The target is 7-cyano-7-deazaguanine synthase from Chloroflexota, an enzyme on the pathway to the modified tRNA nucleoside queuosine. The site is a patch of helices and neighboring loops.

Target sequence, possibly a single domain: MSDAMKNTRRAVLIVSGGMDSCVLSYYYAAAGFNLHLLSFDYGQRHLKELDYAKRYIEHLRQRYSSGPQALEILHETIELPIARLSPNSTSALLNADVEMPHGHYSDDNMKITVVPYRNPNMLLQAATVAWNEGASVIAYAAHAGDHSQYPDCRPAFVEAFNTMLARSMDDNTVTVEVPFMRFTKAQIARLGASLGVPFEQTWSCYEGGEQHCGLCGTCVERREAFLLAGVPDPTVYEREPDPSVYER

Starting binder, a 66-residue minibinder: MEFTDFEIFLAFALLHVYAREKGKSVAELTEEDIEAFVRRYGGENDLTDEEIRVLVRRLVEEAKRQ

Folding the sequences together gives this model.
């Protein structure tokens, strides 16, 4: 096959506006994959992350979609009816009446951020897209820090999901990859810095204000990741948590 | 010589970035290219220049076997 025809590698990535998704996108682009990036509107109470996904994807396109080795980079937002199907949800991510927990996530406050079956829903949409486009890979940015908080980010879930895919279609060619599964958020930040990721074009905060609140679990984890990685944090935070939050 | 999974992962990603900038695949990188890579990206790992050289040569050789 010609070199032009050999660049048929395609990955379907589940992406948010967050830094981990941004680093995931840059990783697969650096590895030479054409990309179909899927963002999801599942009724989350703030949609700022969708705007920030568009921002960093534009930077990704500027870097990788021109020249003799240009990649095709597609992006779309898919609506999922999770909030409509869960009208009595106690999740702080779906219900504005539920107060967002502050500080590092603990066993006591992790349940408040759980959206029912979020990753299984997203992964099935991604698998459908991948099968339709002849892409063999779907991926998402789960990592070591997600395991205690989200069962659908654990190795056992990915294994079960791949078994399900293999049995869902006689000609299944799709598998889920989770390249950051064993890495810390600090390692992801370090990888992103080395790849030239525009961290200022990413959004992690669950509160939805003009700036990162600095107090929710994702803001705390983001700040800690940059500190531990030795990477300058470009994020502007409204507030500073008590330093004891990092001493737990 | 052994390397952690993250050291390999980071070197692999950067080597592809470097090769792309040169208009080459990883398999096409020469020893001159490898020395330039070490000079440019040596500080991105906690490894010595010699350790990076060993790792990168290994990655280039693996790419040639494809």
């Amino acid at each position: 096959m010609s070199d032009a025809m050999k660049n048929t590698r395609r990955a379907v990535l589940i992406v948010s506006g967050g830094m981990d998704s941004c680093v995931l996108s840059y990783y697969y682009a650096a590895a030479g994959f054409n990309l179909h990036l899927l963002s999801f509107d599942y009724g989350q109470r703030h949609l700022k992350e969708l705007d920030y996904a568009k921002r960093y994807i534009e930077h990704l396109r500027q870097r990788y979609s021109s020249g003799p080795q240009a990649l095709e980079i597609l992006h779309e937002t898919i609506e999922l009816p999770i909030a409509r199907l869960s009208p009595n949800s106690t999740s702080a991510l779906l219900n504005a009446d539920v107060e967002m927990p502050h500080g590092h996530y603990s066993d006591d406050n992790m349940k408040i951020t759980v959206v029912p079956y979020r990753n299984p829903n997203m992964l099935l949409q991604a698998a459908t897209v991948a099968w339709n486009e002849g892409a063999s890979v779907i991926a998402y940015a789960a990592h070591a820090g997600d395991h205690s908080q989200y069962p659908d980010c654990r190795p056992a879930f990915v294994e079960a999901f791949n078994t399900m895919l293999a049995r869902s279609m006689d000609d299944n060619t799709v598998t889920v990859e989770v390249p950051f599964m064993r890495f810390t958020k600090a390692q992801i930040a370090r990888l992103g810095a080395s790849l030239g990721v525009p961290f200022e074009q990413t959004w992690s905060c669950y509160e939805g204000g003009e700036q990162h609140c600095g107090l929710c679990g994702t803001c705390v984890e983001r700040r800690e990741a940059f500190l531990l990685a030795g990477v300058p944090d470009p994020t502007v935070y409204e507030r500073e948590p008590d330093p004891s939050v990092y001493e737990r | 010589m052994e390397f952690t999974d993250f050291e390999i992962f980071l070197a692999f990603a950067l080597l592809h970035v470097y090769a792309r900038e040169k208009g080459k695949s990883v398999a096409e990188l020469t020893e001159e290219d490898i020395e330039a890579f070490v000079r440019r990206y040596g500080g991105e790992n906690d490894l010595t220049d010699e350790e990076i050289r060993v790792l990168v040569r290994r990655l280039v050789e693996e790419a040639k076997r494809q």

Nothing here was measured; every structure and outcome is a prediction. Each mutant was compared with the baseline, the best design up to that point.

The first mutant was F9N/L10Y/K24M. On the binder's first helix, F9 rested against the target's Y27, P179, F180, F183 and L191, and L10 against L191. K24, in a loop, grazed target Q69. Predicted affinity fell sharply. No reliable pose emerged, possibly because a small, polar asparagine could not replace a ring among so many hydrophobic neighbors.

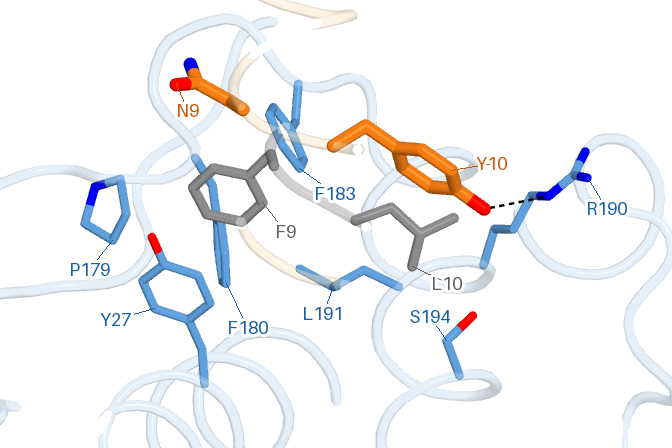
F9N and L10Y near target Y27, F180, F183 and L191, with old side chains gray, new ones orange and target residues blue. Only one of the repeated predictions is pictured each time, with dashes for its possible hydrogen bonds; only those that persist from model to model count as bonds in the text.

D5Q/L10R/N45G replaced the first-helix D5, which formed a salt bridge with target R182, along with L10 and the second-helix N45, which brushed target R190. Modelled binding was impaired. Q5 leaned on target F183 without a salt bridge, and binder E44 lost its hydrogen bonds to the target. R10 kept the L191 contact and hydrogen-bonded to target S194, but sat near R190, where like charges probably repelled.

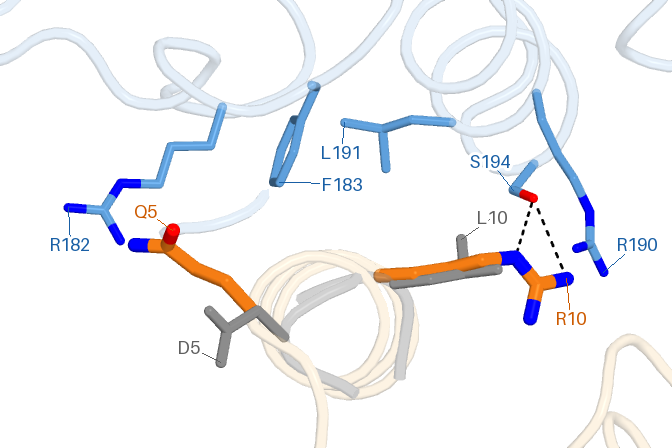
L10R and D5Q with target R182, F183, R190, L191 and S194.

F9Y/A13D/D46V altered F9, the nearby A13, which touched target Y27, and the loop residue D46, at the fringe of target R190. This mutant was predicted to bind far less strongly than the baseline. It had no dependable pose. Burying a hydroxyl or a carboxylate against the hydrophobic patch may have been costly.

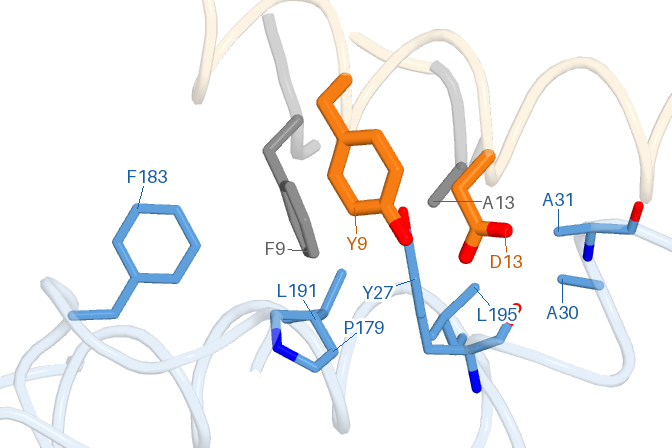
F9Y and A13D overlaid on the earlier pose, near target Y27, P179, F183 and L191.

In F9W/F12M/R20N, all on the first helix, F12 had only skimmed target Y27, while R20 had lain against target Y64 and Q69 and hydrogen-bonded to their backbones. The substitutions severely impaired computed binding. The binder could not be placed with confidence. Tryptophan may have been too bulky for the space around F9, and asparagine too short to reach like arginine.

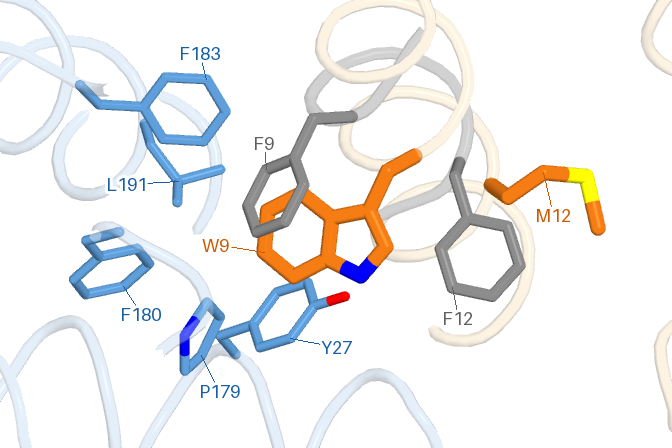
F9W and F12M overlaid on the earlier pose, near target Y27, F180, F183 and L191.

F6Y/H16Y changed two more first-helix residues. F6 had nestled against the target's F183, Q187, R190 and L191, and H16 had just reached target A30. The binder was expected to bind more weakly afterward. Y16 settled on A30 and A31, and Y6 hydrogen-bonded to the Q187 backbone but lost R190 and L191. The new bond perhaps did not repay the lost packing.

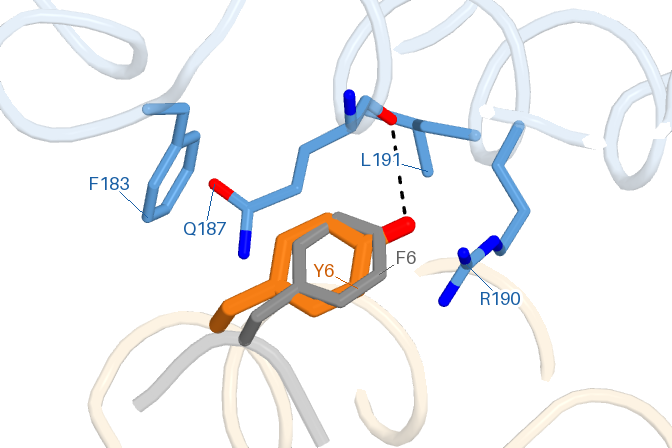
F6Y with target F183, Q187, R190 and L191.

D5E/L10G/E44Y involved D5's salt bridge, L10's contact with target L191, and the second-helix E44, which hydrogen-bonded to target S194 and, through backbone, to R190. Predicted affinity dropped steeply. With no trustworthy pose, the cause is uncertain, although glycine offers no side chain and tends to destabilize helices.

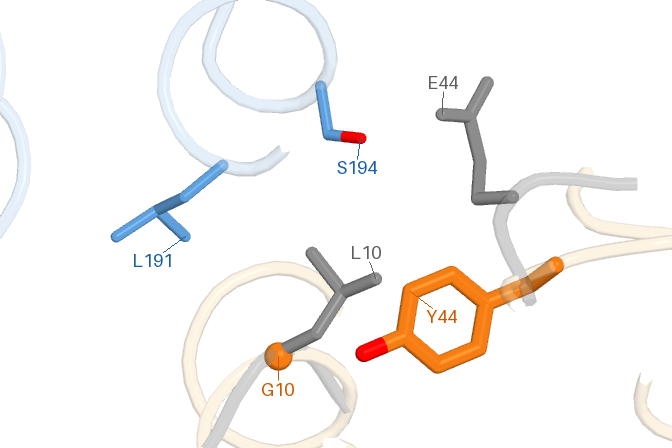
E44Y and L10G overlaid on the earlier pose, near target L191 and S194.

F6V/F12H/E44Y paired that same substitution at E44 with changes to the well-packed F6 and the peripheral F12. A large loss of modelled binding followed. Again no pose was convincing. Valine probably could not span the surface that F6 had covered, though E44Y may also have contributed.

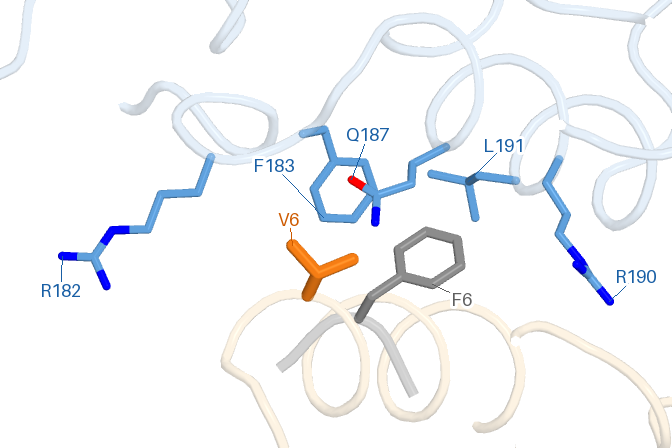
F6V with target F183, Q187, R190 and L191.

D5E/L10E/E44K returned to the three binder positions facing the target's R182, L191, and R190 and S194, respectively. It was predicted to bind more strongly than the baseline, and all three substitutions were carried forward. E5 kept the R182 salt bridge and added contact with F183. K44 made no lasting target contact, but E10 took over the S194 hydrogen bond and formed a salt bridge with R190. Set beside the arginine tried earlier, this suggests that position 10 suits a negative charge, although no mutant tested it alone.

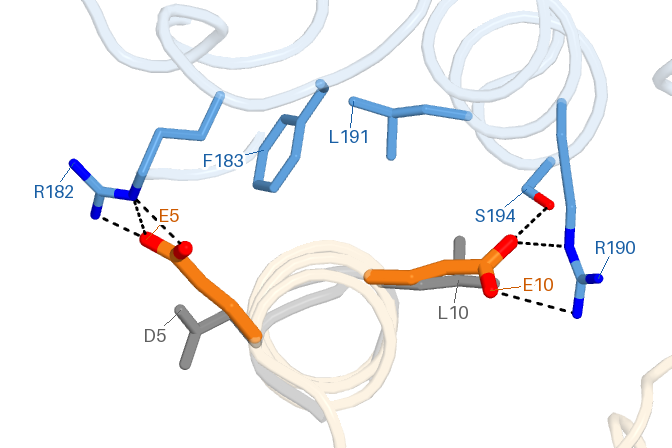
L10E and D5E with target R182, F183, R190, L191 and S194.

F9M/E10F/A13M replaced that new glutamate, plus F9 and A13, both neighbors of target Y27. Swapped into the baseline, these greatly weakened computed binding. M9 lost target L191, while the larger M13 reached both it and A30. F10 lay against R190, L191 and S194 but could make neither of glutamate's polar bonds. Binder E5 also lost its salt bridge, and F6 its L191 contact. Extra hydrophobic bulk apparently could not compensate.

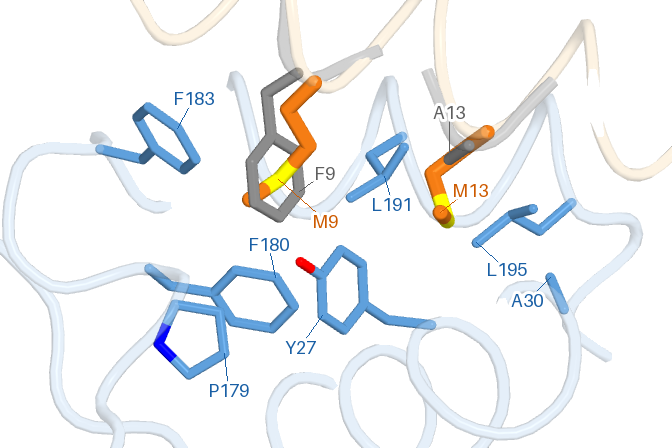
F9M and A13M with target Y27, A30, F180, F183 and L191.

L14M/K24R/D46F changed the first-helix L14, which rested on target S194, the loop residue K24 near target Q69, and D46, which in this baseline formed a salt bridge with target R190. The binder was then expected to bind much more weakly. No credible pose remained. Removing a second acid's pairing with R190 is one plausible cause.

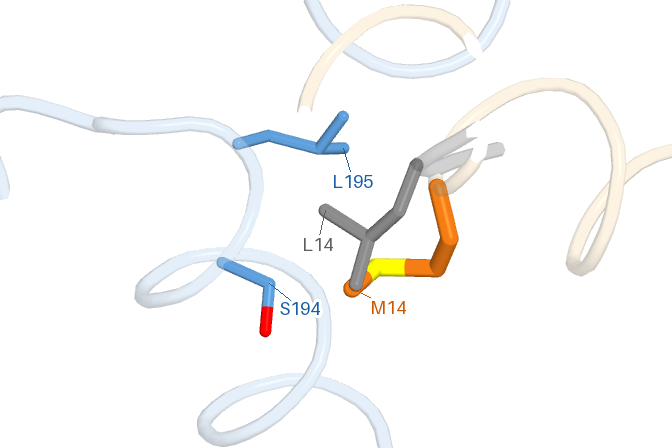
L14M with target S194 and L195.

In E10A/H16V/R20Y, E10 had been bonded to the target's R190 and S194, H16 had touched A31, and R20 had contacted Y64 and hydrogen-bonded to the Q69 backbone. Predicted affinity plunged. The binding position became uncertain, perhaps because polar anchors were removed at both ends of the interface.

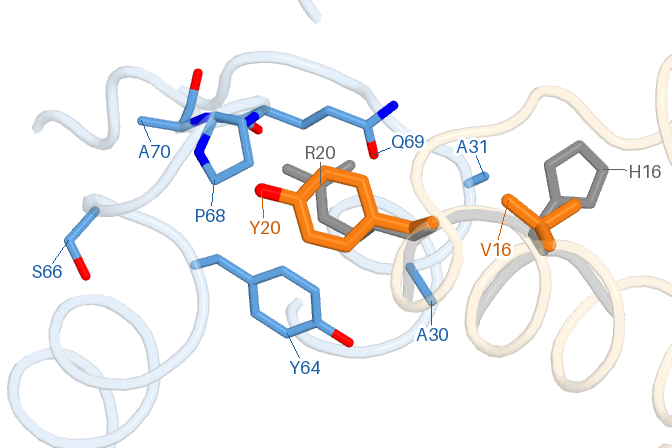
R20Y and H16V overlaid on the earlier pose, near target A30, A31, Y64 and Q69.

L14V/E62R shortened the binder side chain lying on target S194 and reversed a third-helix charge that had no stable target contact. Modelled binding was enhanced, and this became the baseline. V14 only grazed S194 and L195, and R62 stayed clear of the target, but E10 now also packed against R190 and S194. The smaller valine may have let the glutamate settle closer, though the two substitutions were not separated.

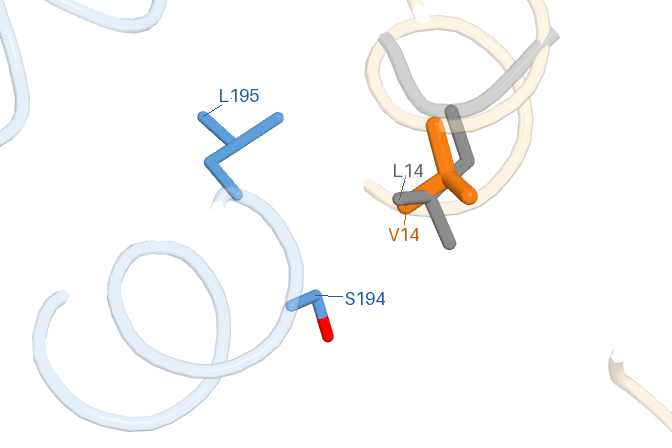
L14V with target S194 and L195.

V38A/G43K/E51Q changed two residues in the binder's second helix and one in its third, none in steady contact with the target. The mutant was predicted to bind more strongly than the baseline and replaced it. The new residues also stayed off the target, and binder H16 gained contact with target A30. The contacts hardly explain the gain; replacing glycine may have steadied the second helix.

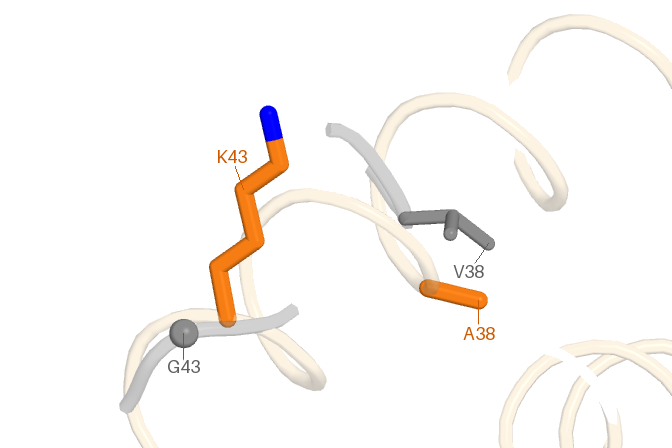
V38A and G43K, with the old binder overlaid on the new pose and no target residue close enough to draw.

F6I/F9L/H16L put aliphatic side chains in place of the two phenylalanines flanking target F183 and L191, and of the histidine on target A30 and A31. Computed binding suffered badly. L16 kept both alanine contacts, but I6 retained only F183 and Q187, and L9 only Y27 and F183. Binder E10 lost its hold on S194, and A13 shifted from Y27 to L195. Hydrophobicity alone seemed insufficient without the broad rings.

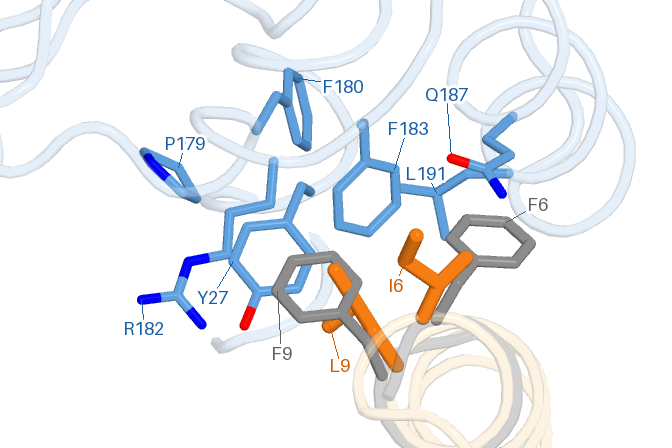
F9L and F6I with target Y27, P179, F180, F183, Q187 and L191.

F6L/A13V/S25Q altered F6 again, together with A13 against target Y27 and the loop residue S25, at the edge of target Q69. The binder was expected to bind far more weakly. It found no reliable pose. Leucine may have covered too little of F6's surface, and branched valine may have crowded Y27.

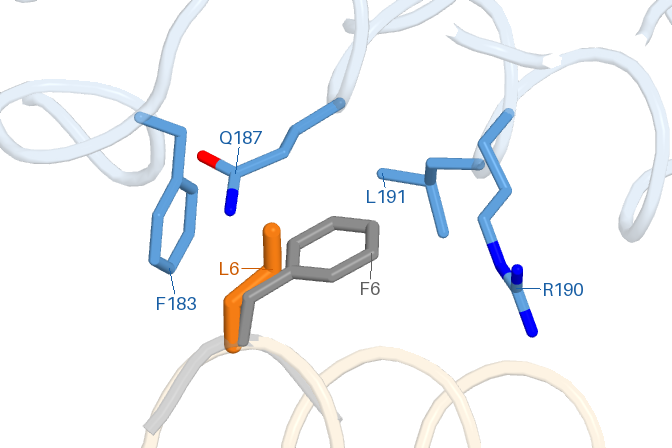
F6L overlaid on the earlier pose, near target F183, Q187, R190 and L191.

The best design overall carried D5E/L10E/L14V/V38A/G43K/E44K/E51Q/E62R. It had a confidently modelled interface and was predicted to bind far better than the start.

Final binder: MEFTEFEIFEAFAVLHVYAREKGKSVAELTEEDIEAFARRYGKKNDLTDEQIRVLVRRLVERAKRQ

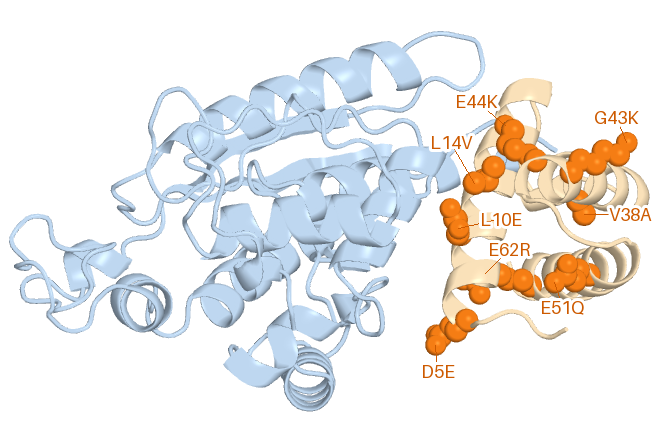
The final complex, with the target pale blue, the binder pale orange and side chains that differ from the start as orange spheres.

The predictions favor a binder helix carrying two phenylalanines: F6 against the target's F183, Q187, R190 and L191, and F9 against Y27, P179, F180, F183 and L191. Beside them, they favor glutamate at position 10 to pair with target R190 and S194, alanine at 13 against Y27, and a compact valine at 14. Farther along, the binder's H16 covers target A30 and A31, R20 reaches Y64 and the Q69 backbone, and K24 adds a backbone hydrogen bond to Q69. The binder's E5 ended up resting on F183, so its salt bridge to R182 appears dispensable.

The predictions argue against replacing either phenylalanine, even with another aromatic, against enlarging A13 or removing R20, and against placing a positive charge at position 10, next to target R190. Because substitutions always came in groups, these preferences are inferences from patterns across the mutants.